# Side-chain replacements in a minibinder against an archaeal DUF4258 protein

A phenylalanine projects from a helix of the target, an archaeal DUF4258 domain-containing protein, offering an aromatic surface flanked by tyrosine, methionine and lysine. Neighboring strands extend the site, and a helical minibinder of 73 residues lies across both regions.

Target sequence: MTFLIKDKKEINRIINEKIKGKKLIFTKYYQFGIMKRGIEHEKVLEIFPKFDKVFEIEKDRLKQGDFGYELFYSLSKNVTFSIATCPKNRKVLIIHAILYKRNLDKRLKRKR

Starting binder sequence: MTELDILKELLQKYSPEELDGFDDDFFKLYWQDPEPSQEAVVAVFRKNGLNDFADRLAALSPEDFSKGSELNQ

The predicted pose of the binder on its target:
Amino acid sequence: MTFLIKDKKEINRIINEKIKGKKLIFTKYYQFGIMKRGIEHEKVLEIFPKFDKVFEIEKDRLKQGDFGYELFYSLSKNVTFSIATCPKNRKVLIIHAILYKRNLDKRLKRKR
Amino acid sequence: MTELDILKELLQKYSPEELDGFDDDFFKLYWQDPEPSQEAVVAVFRKNGLNDFADRLAALSPEDFSKGSELNQ
């Protein structure tokens, strides 16, 4: 159901084909989430294009044939940042952004 | 008044722990349909017992509901 993609060539292919160059649309859930977590929107904008720092993509099948791609960015040895996306033909919907410190299990943090 | 204004008030009134069930349902809504209808959003609030907020959301004009923040430029 959830696929973990760690191969750098496949990560780069997904980003280039599905995400890069598209208009970003920030959902109401994203906006709720950054308020809840105290994350600055400008920080998300700064991190998003740093695709060379993406070390893992989590792929999920969504309803209506869409796929969700959560990008995991290694900001430093102990800091990981995730941005959950739903790419469309002409835009990418941004669903949430989460900051992880000390490289904890991403799935435990994501559920909260 | 917008949906975001209502969401800000929700976060001022409740702790994150009190909103766990709502957050789960709200996430599932947007993950399944990132552009949900006003009715679908209202239903998530009602399911979680947040009826005063649901009433306020339901009373928004379509324009005020669909109005994005400055984030979607």

All structures and changes in binding described here come from computation, not measurement.

In the starting complex, that phenylalanine, target F32, is surrounded by binder L7, L11, F22, D23 and F26. Binder W31 and P34 rest on the target's strands, E35 pairs with target K91, and the binder's tail makes contact through L71 and N72. Each mutant is built on and compared with the baseline, the best design so far, which at first is the starting sequence.

## 1. L71Q

Replacing leucine with glutamine in the binder's tail is predicted to destabilize the complex. L71 lies against target F26, Y30, Q31 and H41, whereas Q71 moves to target I25 and K23, hydrogen bonding to the lysine. Binder E70 gains a backbone hydrogen bond to target F26, but N72 loses its own. The new polar contacts apparently do not repay leaving a largely aromatic patch.

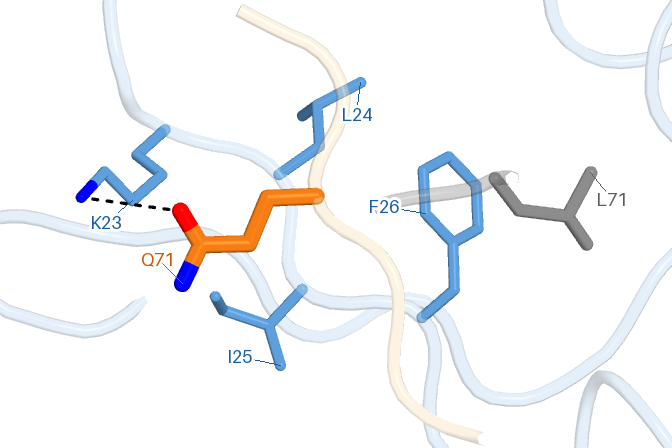
L71Q near target K23, L24, I25 and F26, with the old binder overlaid on the new pose, the old side chain gray, the new one orange and target residues blue. Throughout, dashed lines are the polar contacts of just the one model drawn; the discussion ignores those that don't recur across predictions.

## 2. L11G

The calculation disfavors L11G, in the binder's first helix. Leucine spans target F32, M35 and K36, while glycine only grazes F32, and the hydrogen bond from binder D23 to target Y29 disappears. Lost nonpolar surface is the likely cost, and glycine's flexibility may also weaken the helix.

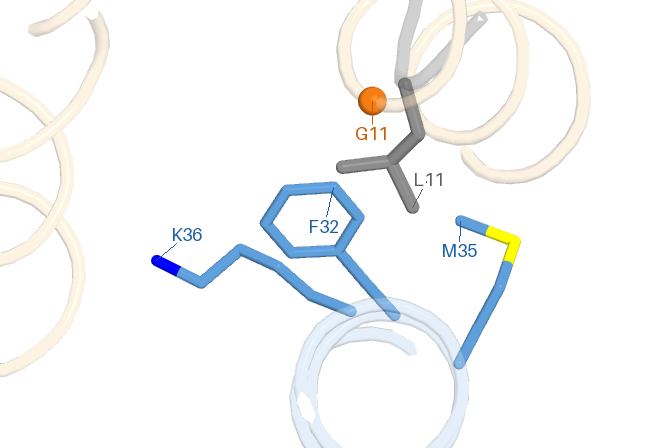
L11G beside target F32, M35 and K36.

## 3. L71H

Histidine at binder position 71 is expected to reduce affinity. It stays against target F26 and hydrogen bonds to target Q31, but gives up target Y30 and H41. Binder N72 also lets go of target I25 and F26. A flat, polar ring seems to seat the tail less well than leucine does.

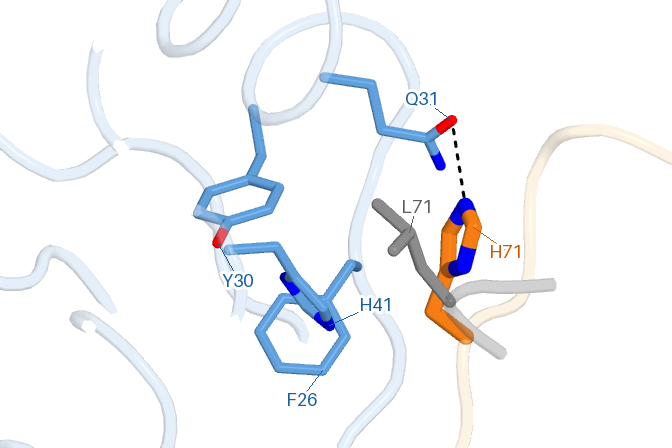
L71H among target F26, Y30, Q31 and H41.

## 4. Q32R + L71E

Together, Q32R in the second helix and L71E in the tail are predicted to destabilize the complex. Binder R32 makes a backbone hydrogen bond with target K63 in place of glutamine's packing. E71 trades leucine's contacts for a hydrogen bond to target H41, and binder N72 loses its bond to the target backbone. A charge probably suits this patch poorly, although neither replacement is tested alone.

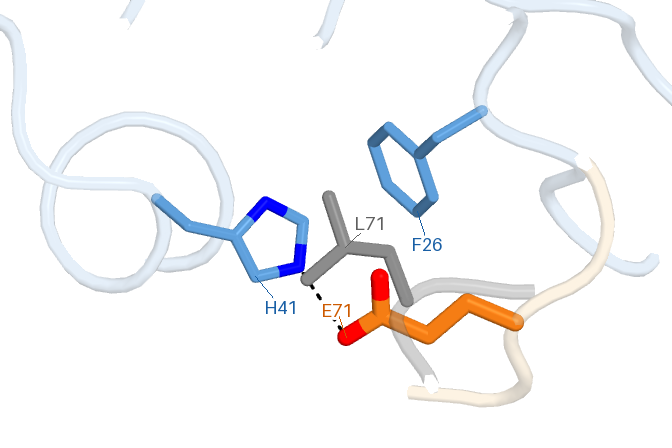
L71E near target F26 and H41, with the old binder overlaid on the new pose.

## 5. W31F + P34W

The double mutant W31F + P34W is disfavored by the calculation. From the second helix, binder W31 reaches target D60, L62, G68, A84 and I95; the smaller phenylalanine retains only L62. In the following loop, W34 meets the same target residues as proline: C86, L93 and I95. Reduced coverage at position 31 is a plausible cause, but the loss of proline's rigidity could also contribute.

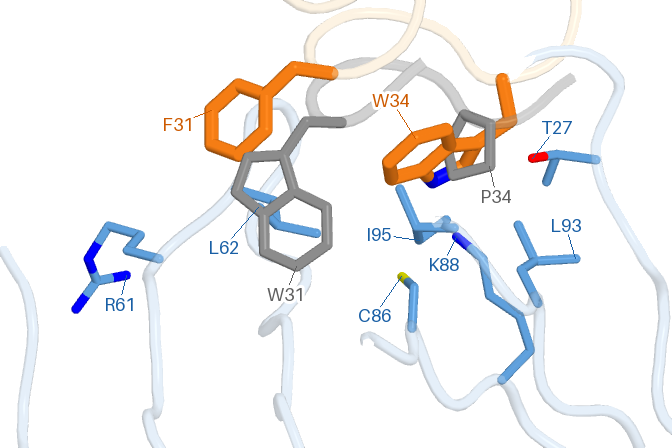
W31F + P34W with target residues including L62, C86, L93 and I95.

## 6. S66K + L71V

Combining S66K in the fifth helix with L71V is expected to reduce affinity. Serine and lysine alike only brush target K28. Valine, shorter than leucine, keeps just a marginal contact with target Q31, and binder N72 again loses its hydrogen bond. This suggests that position 71 needs reach as well as nonpolar character, though an effect of S66K cannot be excluded.

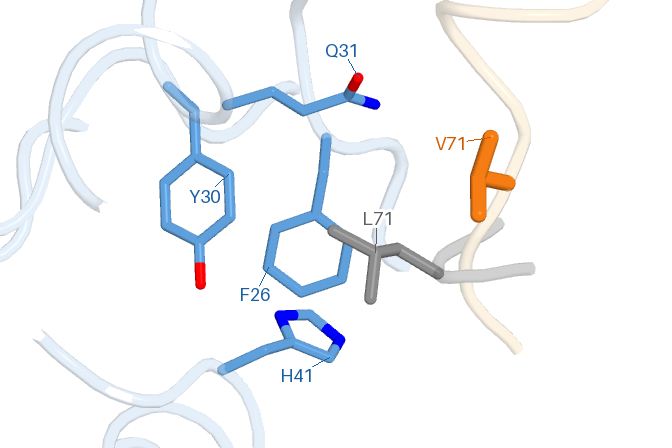
L71V beside target F26, Y30, Q31 and H41.

## 7. L7V

L7V, in the first helix, is predicted to stabilize the complex by a large margin. Both side chains lie against target F32, and the contact gained is a distant backbone hydrogen bond between binder Q32 and target K63. That bond also appears in disfavored mutants, so the contacts do not explain the gain. Perhaps the smaller valine lets the helix settle more comfortably against the ring. This mutant becomes the baseline.

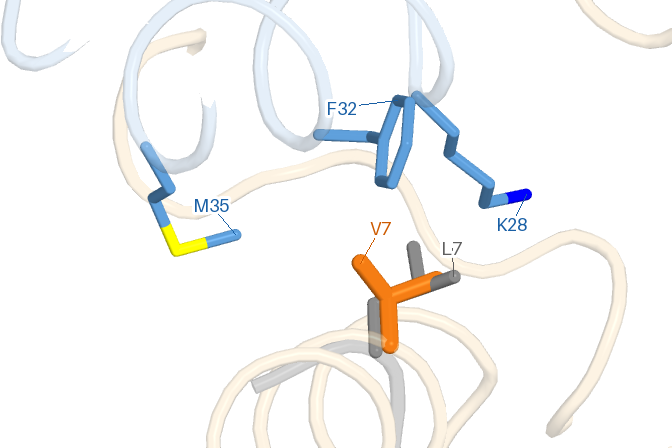
L7V with target K28, F32 and M35.

## 8. E35D

The calculation strongly disfavors E35D, in the loop after the second helix. Glutamate forms a salt bridge with target K91 and leans on target L93, while aspartate holds neither. Binder D20 also loses a salt bridge to target K36, and D23 its packing against target Y29 and F32. Because the charge is unchanged, the likely problem is reach: aspartate is one methylene group shorter.

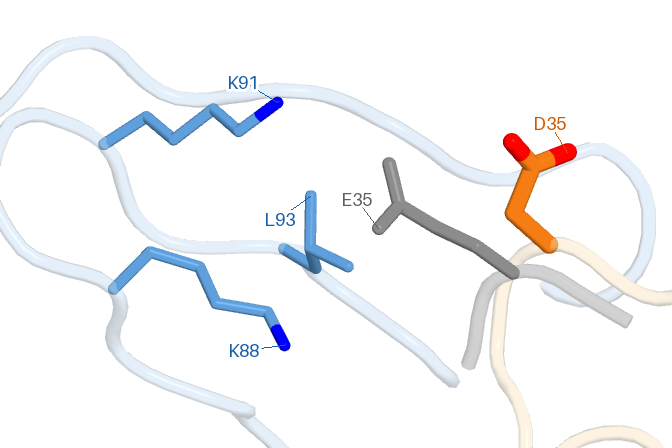
E35D near target K88, K91 and L93.

## 9. S69D

Predicted affinity is essentially unchanged by S69D, in the tail. Serine hydrogen bonds to target Q31, whereas aspartate only skims target F26 and Q31. The salt bridge between binder E3 and target K28 is lost as well. These polar contacts may be worth little on balance, as is common where water competes for them. The baseline keeps serine.

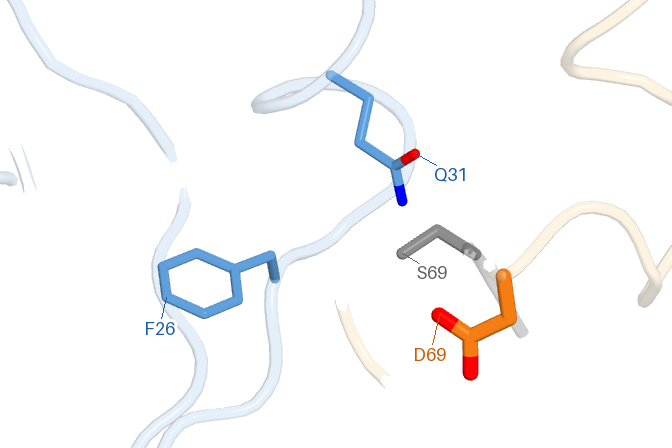
S69D beside target F26 and Q31.

## 10. E17G

E17G, in the second helix, is expected to reduce affinity. Neither residue has a lasting contact with the target, so the interface offers no direct explanation. Glycine generally makes a helix more costly to form, which may matter in one that carries so many of the binder's contacting side chains.

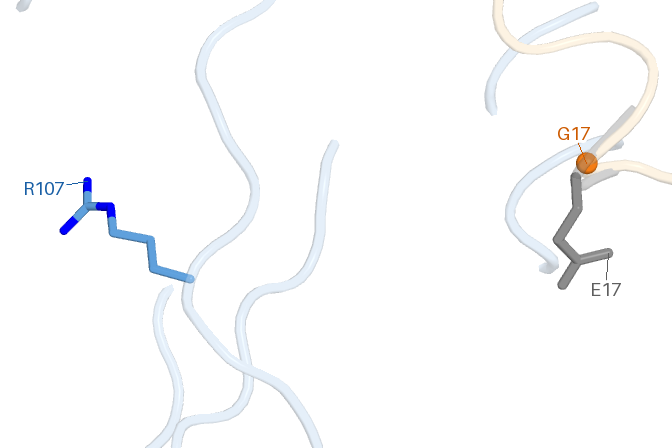
E17G shown with target R107.

## 11. S66A

The calculation is indifferent to S66A, in the fifth helix. Serine and alanine both sit at the fringe of target K28, and no other contact changes. The serine hydroxyl therefore appears dispensable, but removing it brings no clear advantage, and the replacement is not carried forward.

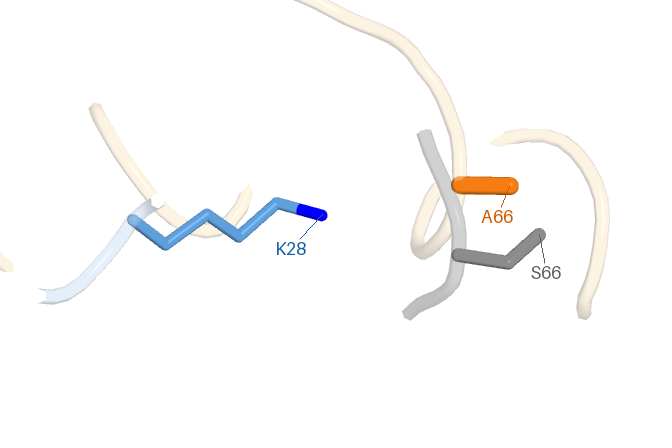
S66A next to target K28.

## 12. L4H + F26V

L4H in the first helix, paired with F26V in the second, is predicted to destabilize the complex. In the baseline, binder L4 only lightly meets target Q31 and M35; histidine rests against Q31 and hydrogen bonds to it. Binder V26 keeps target Y29 but loses F32. Valine's small size, its modest helix propensity or the cost of desolvating histidine could each be responsible.

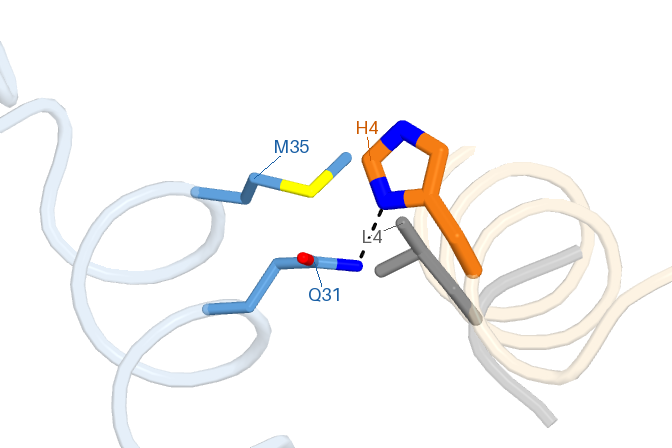
L4H near target Q31 and M35.

## 13. L11F

Enlarging binder L11 to phenylalanine is expected to reduce affinity. The ring still meets target F32, M35 and K36, but its neighbors rearrange. Binder E3 and L4 move onto target F32, binder F22 leaves it, and D20 switches its salt bridge from target K36 to K111. Crowding is a reasonable inference. With glycine also disfavored, leucine seems close to the size this position accommodates.

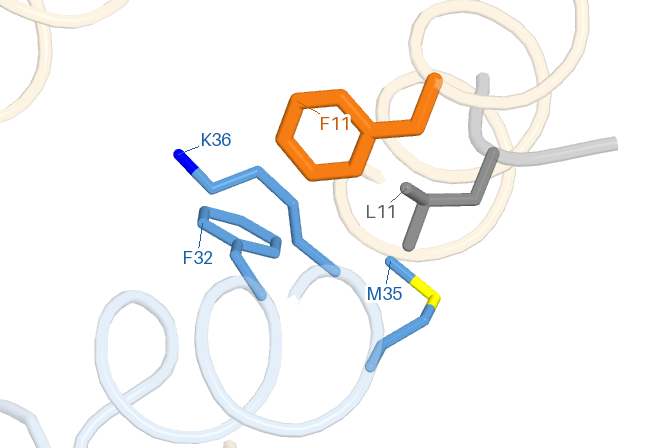
L11F against target F32, M35 and K36.

## 14. F26L + S69D

The pair F26L + S69D is favored by the calculation. Binder L26 keeps target Y29 and releases F32, while D69 here preserves the hydrogen bond to target Q31. Since S69D alone is neutral on the same baseline, the gain probably comes from F26L, by itself or in concert with the aspartate.

Valine at binder position 26 shows the same contacts in a disfavored mutant, so releasing target F32 is not a sufficient explanation. Leucine may fit the helix better, or L4H may have masked a benefit. Both F26L and S69D join L7V in the baseline.

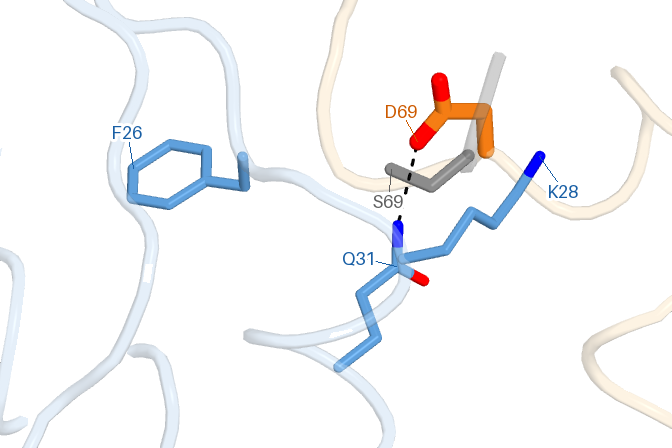
S69D with target F26, K28 and Q31.

## 15. P34H + Q73D

The loop replacements P34H + Q73D are predicted to destabilize the complex. Histidine retains target C86 and L93 but loses I95, and the terminal aspartate gives up a faint contact with target K23. Packing shifts elsewhere, with both gains and losses, and binder Q32 loses its backbone bond to target K63. Proline's compact, rigid ring may suit this nonpolar surface better, although the two effects cannot be separated.

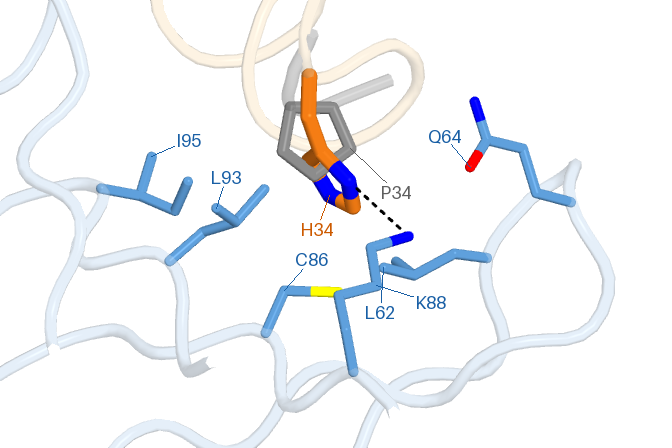
P34H with target residues including L62, C86, L93 and I95.

## 16. E3M

Methionine in place of E3, in the binder's first helix, is expected to enhance affinity. Both residues lie along target K28, and in this baseline glutamate makes no salt bridge to it. Binder L4 loses contact with target M35. Lysine has a long hydrocarbon stem, which methionine may cover without the cost of desolvating an unpaired charge. The replacement is kept.

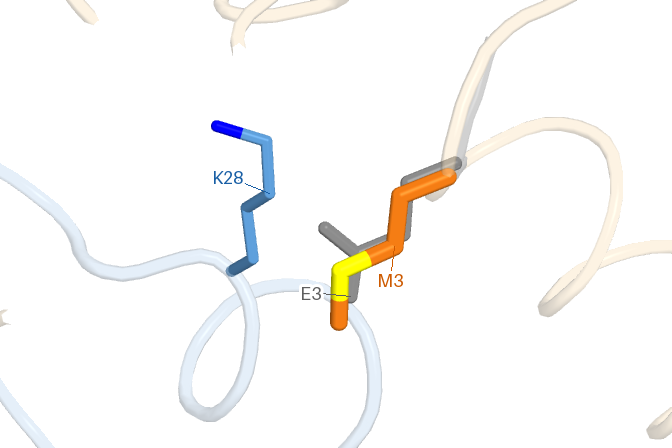
E3M beside target K28.

## The resulting design and the target's preferences

The best design overall is E3M + L7V + F26L + S69D, a combination predicted to stabilize the complex greatly relative to the start. Its interface is modelled with confidence.

Final binder sequence: MTMLDIVKELLQKYSPEELDGFDDDLFKLYWQDPEPSQEAVVAVFRKNGLNDFADRLAALSPEDFSKGDELNQ

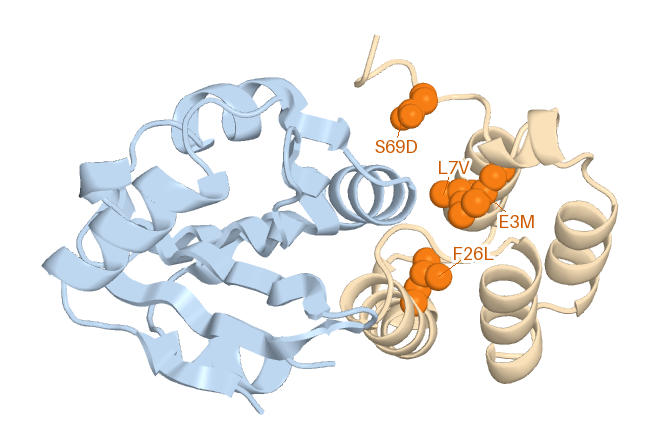
The whole final complex, with the target pale blue, the binder pale orange and the side chains that differ from the start as orange spheres.

Along the target helix, the predictions favor aliphatic side chains of carefully matched size. Binder V7 and L11 join F22 around target F32, binder L26 meets target Y29, and M3 covers target K28. Binder D20 and D23, neither of which is varied, add negative charge near target K36 and R37.

On the target's strands, the favored designs keep a large aromatic residue at binder position 31, proline at 34 and a glutamate at 35 long enough to reach target K91. The evidence for W31 and P34 comes only from double mutants. In the tail, the calculation prefers leucine at 71, which appears to help N72 bond to the target backbone, while position 66 tolerates alanine and 69 accepts serine or aspartate.

The predictions argue against glycine at helical positions 11 and 17, extra bulk at 11, a shorter acid at 35, and polar or shorter side chains at 71. A new hydrogen bond at that last position does not appear to compensate for the packing it displaces.